Mutating an antibody Fv against the S1 motif domain of exoribonuclease 2

The target is the S1 motif domain of Xenorhabdus bovienii exoribonuclease 2: DKTFSAEIVDITRGGLRIRLVDNGAIAFVPGSFLHAVRDELQCSQETGSVLIKGEAVHRLNDIINVRIEEVRMETRNIVARPV

The starting Fv, with heavy (HC) and light (LC) chains each numbered sequentially: VH: QVQLTESGPGLVAPSQSLSITCTVSGFDLSKNPIHWVRQPPGKGLEWLVVITEKGEAAYNSALKSRLSISKDNSKSQVFLKMNSLQTDDTAMYYCARDPVFEYWGQGTTLTVSS VL: DIELTQSPATLSVTPGDSVSLSCRASQSVDFELHWYQQKSHESPRLLIKYTFFLASGIPSRFSGSGSGTDFTLSINSVETEDFGMYFCQQAFQNPDTFGGGTKLEIK

Nothing here is measured; every structure and every effect on binding is a prediction.

Round 1. Proline goes in place of LC Glu32 and tyrosine in place of LC Asn94. The glutamate hydrogen-bonds to target Gly31 and Ser32, the asparagine to the backbone of target Arg38. According to the model, the pair sharply decreases binding, so the starting design remains the incumbent. No reliable binding mode emerges. Losing those polar anchors is a plausible cause, but neither mutation can be singled out.

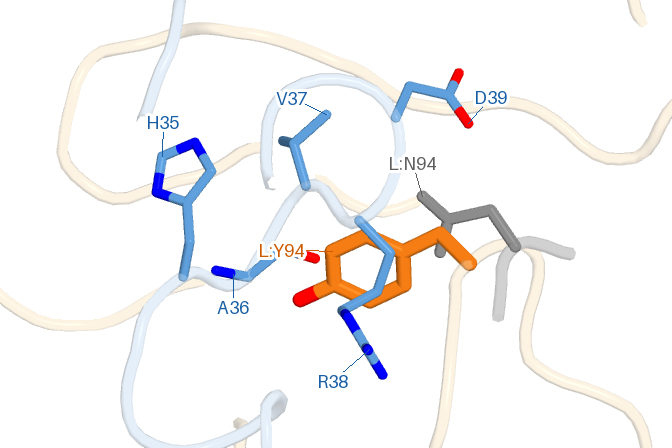
Tyrosine in place of LC Asn94, overlaid on the earlier pose near target Arg38, with the old side chain gray, the new one orange and target residues blue. Here and below, any dashes link polar atoms that lie close in one sampled model; the text counts only contacts that most of the models share.

Round 2. Arginine replaces HC Pro33, which rests on target Ala36, and isoleucine replaces LC Phe52, which only grazes target Arg72 and Asn77. Together they have a roughly neutral influence on predicted binding and are dropped. The arginine keeps the Ala36 contact and hydrogen-bonds to the target's Ser32 backbone. The isoleucine packs against Arg72 and Asn77, its backbone bonding to Arg72. LC Asp30 also reaches target Gly14, but LC Tyr50 loses its bond to Ser32, so gains and losses may cancel.

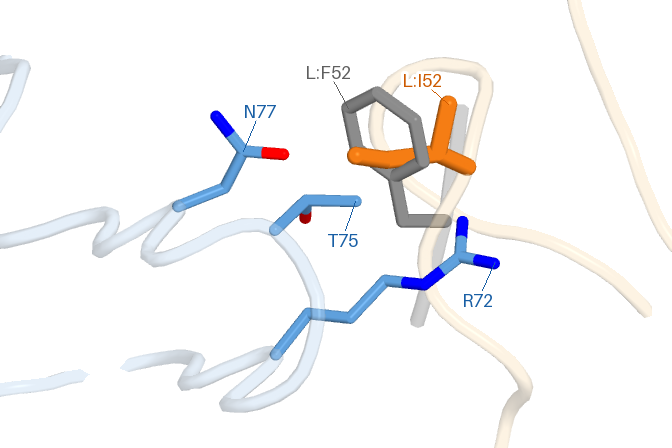
Isoleucine in place of LC Phe52, beside target Arg72, Thr75 and Asn77.

Round 3. Tryptophan goes in place of LC Glu32, the CDR-L1 partner of target Gly31 and Ser32. Following this mutation, predicted binding is greatly reduced, and the incumbent stays. The model cannot place the Fv with confidence. A bulky indole probably cannot stand in for a carboxylate that accepts hydrogen bonds from this helical stretch of backbone.

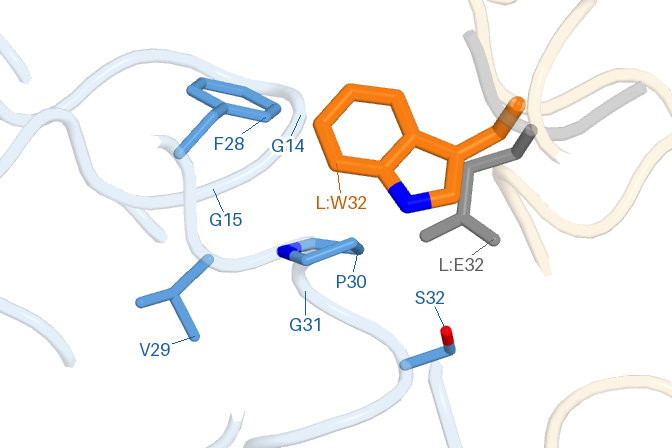
Tryptophan in place of LC Glu32, near target Pro30, Gly31 and Ser32.

Round 4. Under evaluation is lysine in place of HC Pro99, which lies against target Phe33 from CDR-H3. The result is predicted to bind far more loosely than the incumbent and is discarded. No convincing complex forms. A long, charged side chain likely suits this nonpolar contact poorly, especially with target Arg81 nearby.

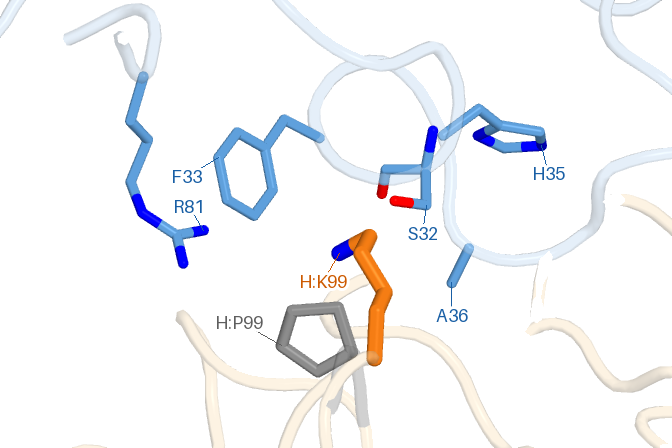
Lysine in place of HC Pro99, near target Phe33 and Arg81.

Round 5. Lysine goes in place of HC Pro33, the CDR-H1 residue touching target Ala36. Modelled with the target, this variant is seemingly a much weaker binder and is also discarded. It has no dependable pose to inspect. Charge alone is an unconvincing explanation, since arginine was tolerated here in round 2, albeit alongside another mutation.

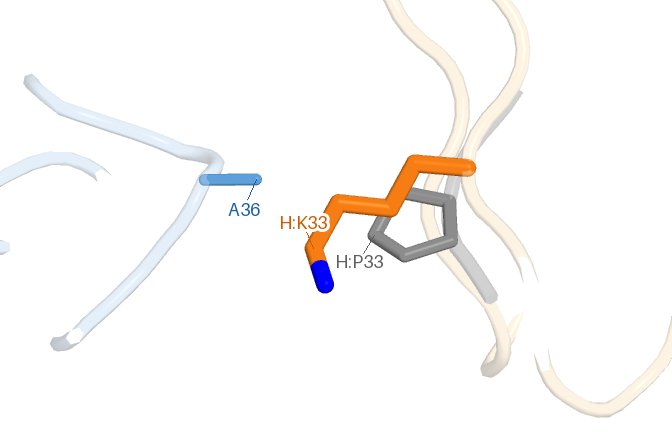
Lysine in place of HC Pro33, beside target Ala36.

Round 6. Aspartate replaces HC Glu56, which forms a salt bridge with target Lys53 close to the like-charged Glu40. Leucine replaces LC Phe53, which spreads over target Glu70, Val71, Arg72, Asn77 and Val79. According to the model, binding is essentially unaffected, and neither is kept. The aspartate reproduces both the attraction and the repulsion, while the leucine retains only Val79. The ring's broad coverage may therefore matter less than it appears to.

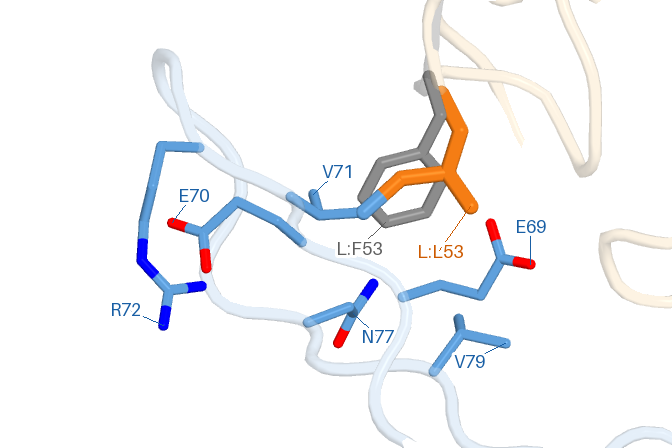
Leucine in place of LC Phe53, facing target Glu70, Arg72 and Val79.

Round 7. Phenylalanine goes in place of LC Tyr50, which packs against target Pro30 and Phe33 and hydrogen-bonds to Ser32. Threonine goes in place of LC Ala91, whose backbone bonds to target Arg38. The combination favors binding in the prediction and becomes the incumbent. The ring keeps its packing without the hydrogen bond, and the threonine preserves the backbone link. This patch may prefer a fully nonpolar ring, or threonine may steady CDR-L3; the round cannot separate them.

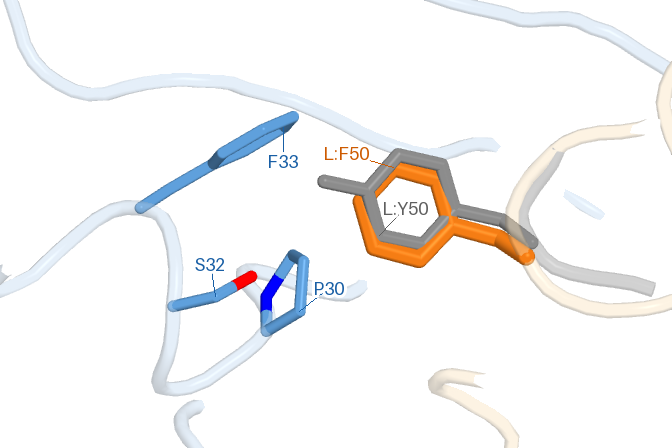
Phenylalanine in place of LC Tyr50, beside target Pro30, Ser32 and Phe33.

Round 8. Isoleucine goes in place of HC Pro33, still resting on target Ala36. Predicted binding afterwards is about unaltered, so proline stays. Isoleucine makes the same contact, and alanine's lone methyl group presumably offers it little extra surface to bury.

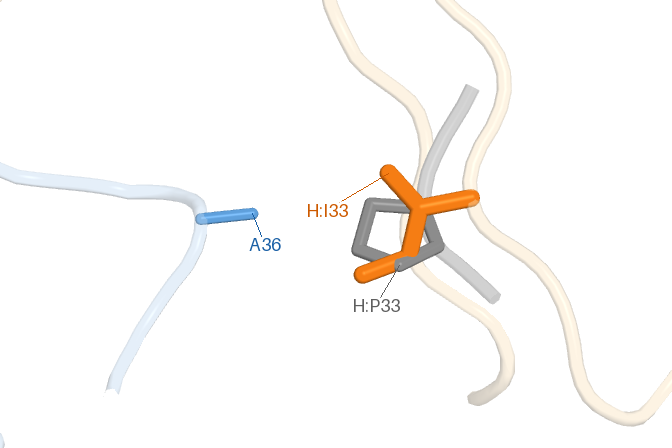
Isoleucine in place of HC Pro33, beside target Ala36.

Round 9. The candidate is glutamate in place of LC Phe52, which in the incumbent leans on target Arg72. It is predicted to be a tighter binder and takes over. The glutamate still packs there, but adds a salt bridge to Arg72 and a hydrogen bond to target Asn77. A carboxylate probably complements this basic, polar edge of the strands better than a hydrophobic side chain.

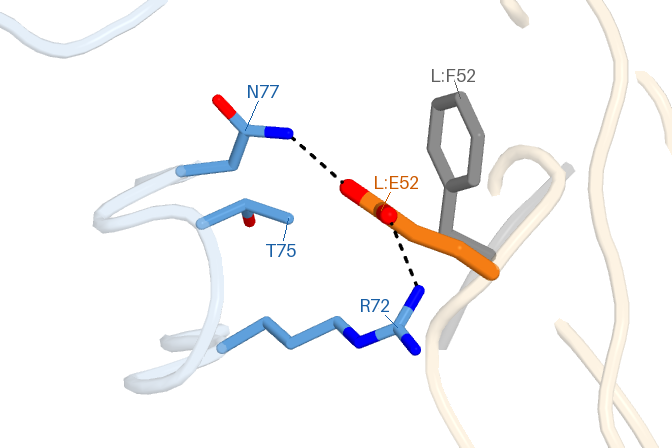
Glutamate in place of LC Phe52, beside target Arg72, Thr75 and Asn77.

Round 10. Valine goes in place of HC Pro99, now touching target Ser32 and Phe33. The modelled variant is seemingly a stronger binder and is carried forward. Valine touches the same residues, while LC Glu52 gains a hydrogen bond to target Thr75 and HC Pro33 slips off target Ala36. The local contacts don't explain the gain, though a compact nonpolar residue without proline's backbone constraint may let the Fv settle differently.

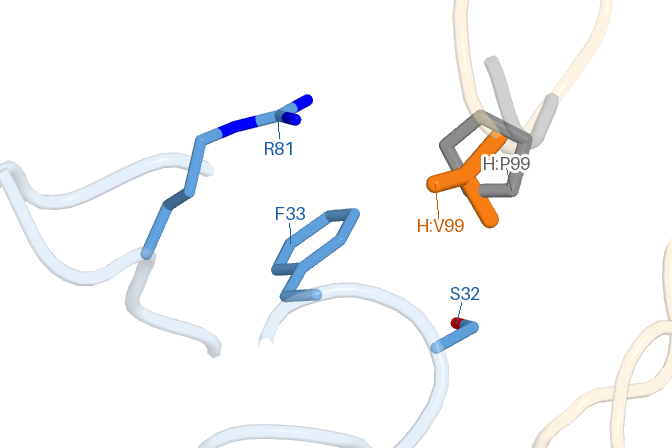
Valine in place of HC Pro99, near target Ser32, Phe33 and Arg81.

Round 11. Leucine replaces HC Pro33 and isoleucine replaces LC Phe31; neither old residue touches the target consistently in the incumbent. According to the model, the pair increases binding, and both are kept. The leucine restores contact with target Ala36, and the isoleucine meets target Phe28 on a strand. Added hydrophobic packing is the likely reason, though each mutation's share is unknown.

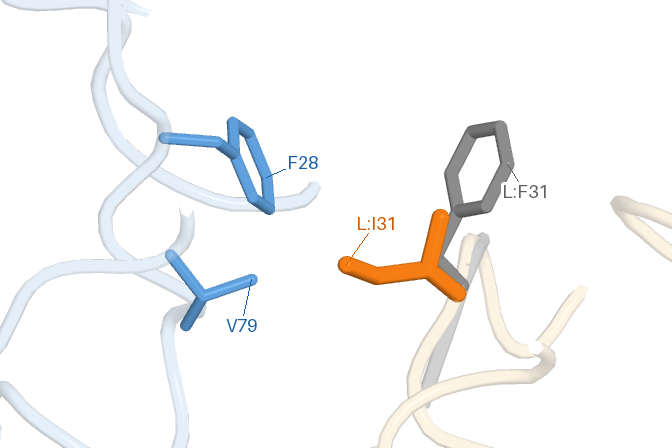
Isoleucine in place of LC Phe31, near target Phe28 and Val79.

Round 12. Aspartate goes in place of LC Asn94, which lies against target Arg38 and hydrogen-bonds to its backbone. This CDR-L3 mutation is about neutral for predicted binding and is not adopted. The aspartate keeps those contacts and adds packing and a backbone bond at target Asp39. Both it and LC Asp96 form salt bridges with Arg38. Repulsion from Asp39 may offset these gains.

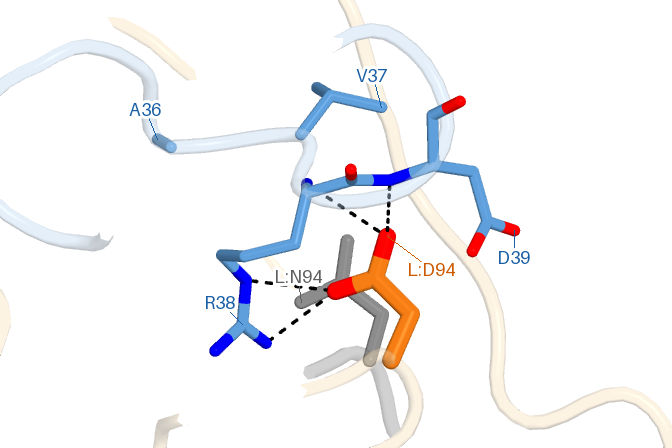
Aspartate in place of LC Asn94, beside target Arg38 and Asp39.

Round 13. Alanine replaces HC Asp98, which forms a salt bridge with target Arg81, and tyrosine returns in place of LC Phe50, which covers target Pro30, Phe33 and Val79. After these mutations, predicted binding is greatly reduced, and the incumbent stands. The alanine makes no lasting contact, while the tyrosine regains its bond to target Ser32 but loses Val79. The missing salt bridge is a natural suspect, although the tyrosine could contribute, consistent with round 7.

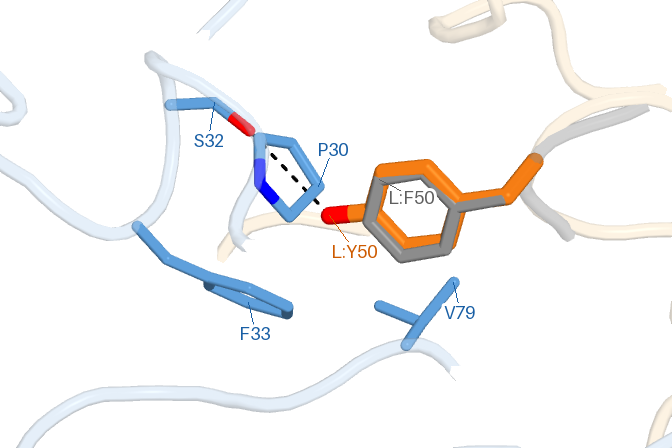
Tyrosine in place of LC Phe50, beside target Pro30, Ser32, Phe33 and Val79.

Round 14. Up for evaluation is isoleucine in place of LC Glu32, which packs against target Pro30 and Ser32 and hydrogen-bonds to Gly31 and Ser32. It is predicted to bind more loosely than the incumbent and is dropped. The isoleucine touches target Phe28 and Pro30, and LC Phe92 picks up target Arg13 and Gly14, but the hydrogen bonds vanish. Packing apparently cannot replace them, which also fits the proline and tryptophan variants.

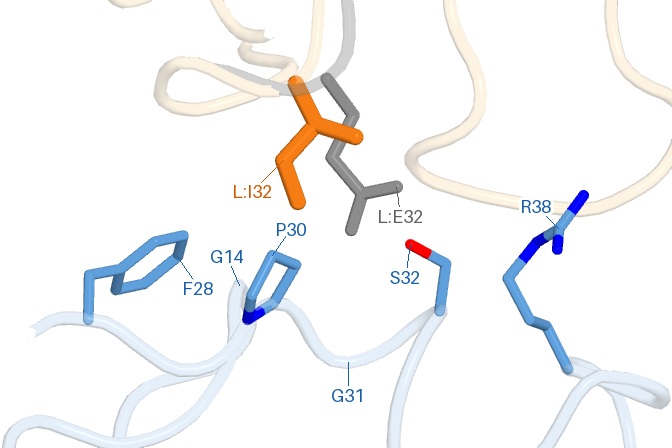
Isoleucine in place of LC Glu32, near target Phe28, Pro30, Gly31 and Ser32.

Round 15. Glutamine goes in place of LC Asn94, the amide that engages target Arg38. The modelled variant is seemingly no different as a binder, so asparagine stays. Glutamine keeps the Arg38 contacts and also bonds to the backbone of target Ala36. The longer side chain's flexibility may cost what that bond earns.

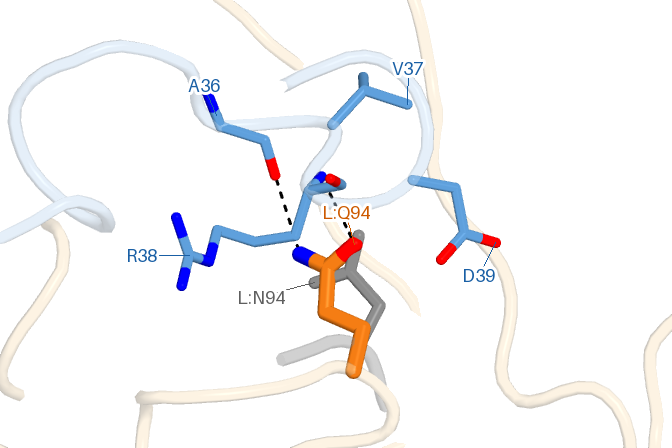
Glutamine in place of LC Asn94, near target Ala36 and Arg38.

The best design is the round 11 incumbent, with a confidently modelled interface and far better predicted binding than the start. It carries HC Leu33 and Val99, plus LC Ile31, Phe50, Glu52 and Thr91.

Its sequence: VH: QVQLTESGPGLVAPSQSLSITCTVSGFDLSKNLIHWVRQPPGKGLEWLVVITEKGEAAYNSALKSRLSISKDNSKSQVFLKMNSLQTDDTAMYYCARDVVFEYWGQGTTLTVSS VL: DIELTQSPATLSVTPGDSVSLSCRASQSVDIELHWYQQKSHESPRLLIKFTEFLASGIPSRFSGSGSGTDFTLSINSVETEDFGMYFCQQTFQNPDTFGGGTKLEIK

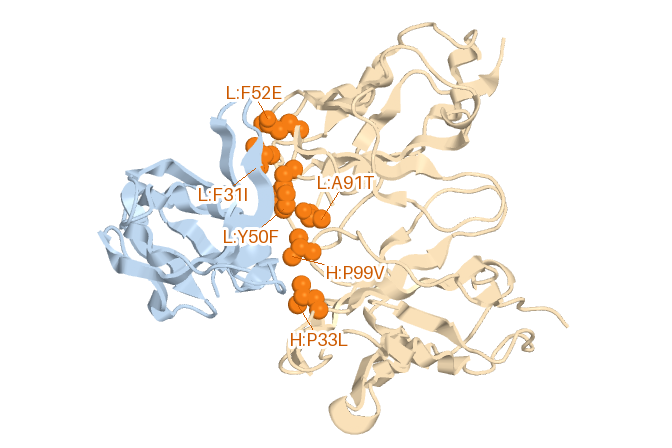
The final complex, with the target pale blue, the binder pale orange and side chains that differ from the start as orange spheres.

So what does this target want? The predictions favor nonpolar packing around its Pro30 and Phe33, supplied by an aromatic ring at LC 50 and a compact valine at HC 99. Aliphatic residues at LC 31 and HC 33, favored as a pair, extend the packing to target Phe28 and Ala36.

Around that patch they favor well-placed carboxylates: LC Glu32 for hydrogen bonds to target Gly31 and Ser32, LC Glu52 for target Arg72, and probably HC Asp98 for target Arg81. CDR-L3 holds target Arg38 through the backbones of residues 91 and 92 and a polar residue at 94, where asparagine, aspartate and glutamine perform alike. HC 56 and LC 53 seem to tolerate conservative changes.

The predictions argue against hydrophobic replacements for LC Glu32, lysine at HC 33 or 99, and removing HC Asp98 while restoring LC Tyr50. They also give little reason to add acid beside target Asp39, even when it brings new salt bridges.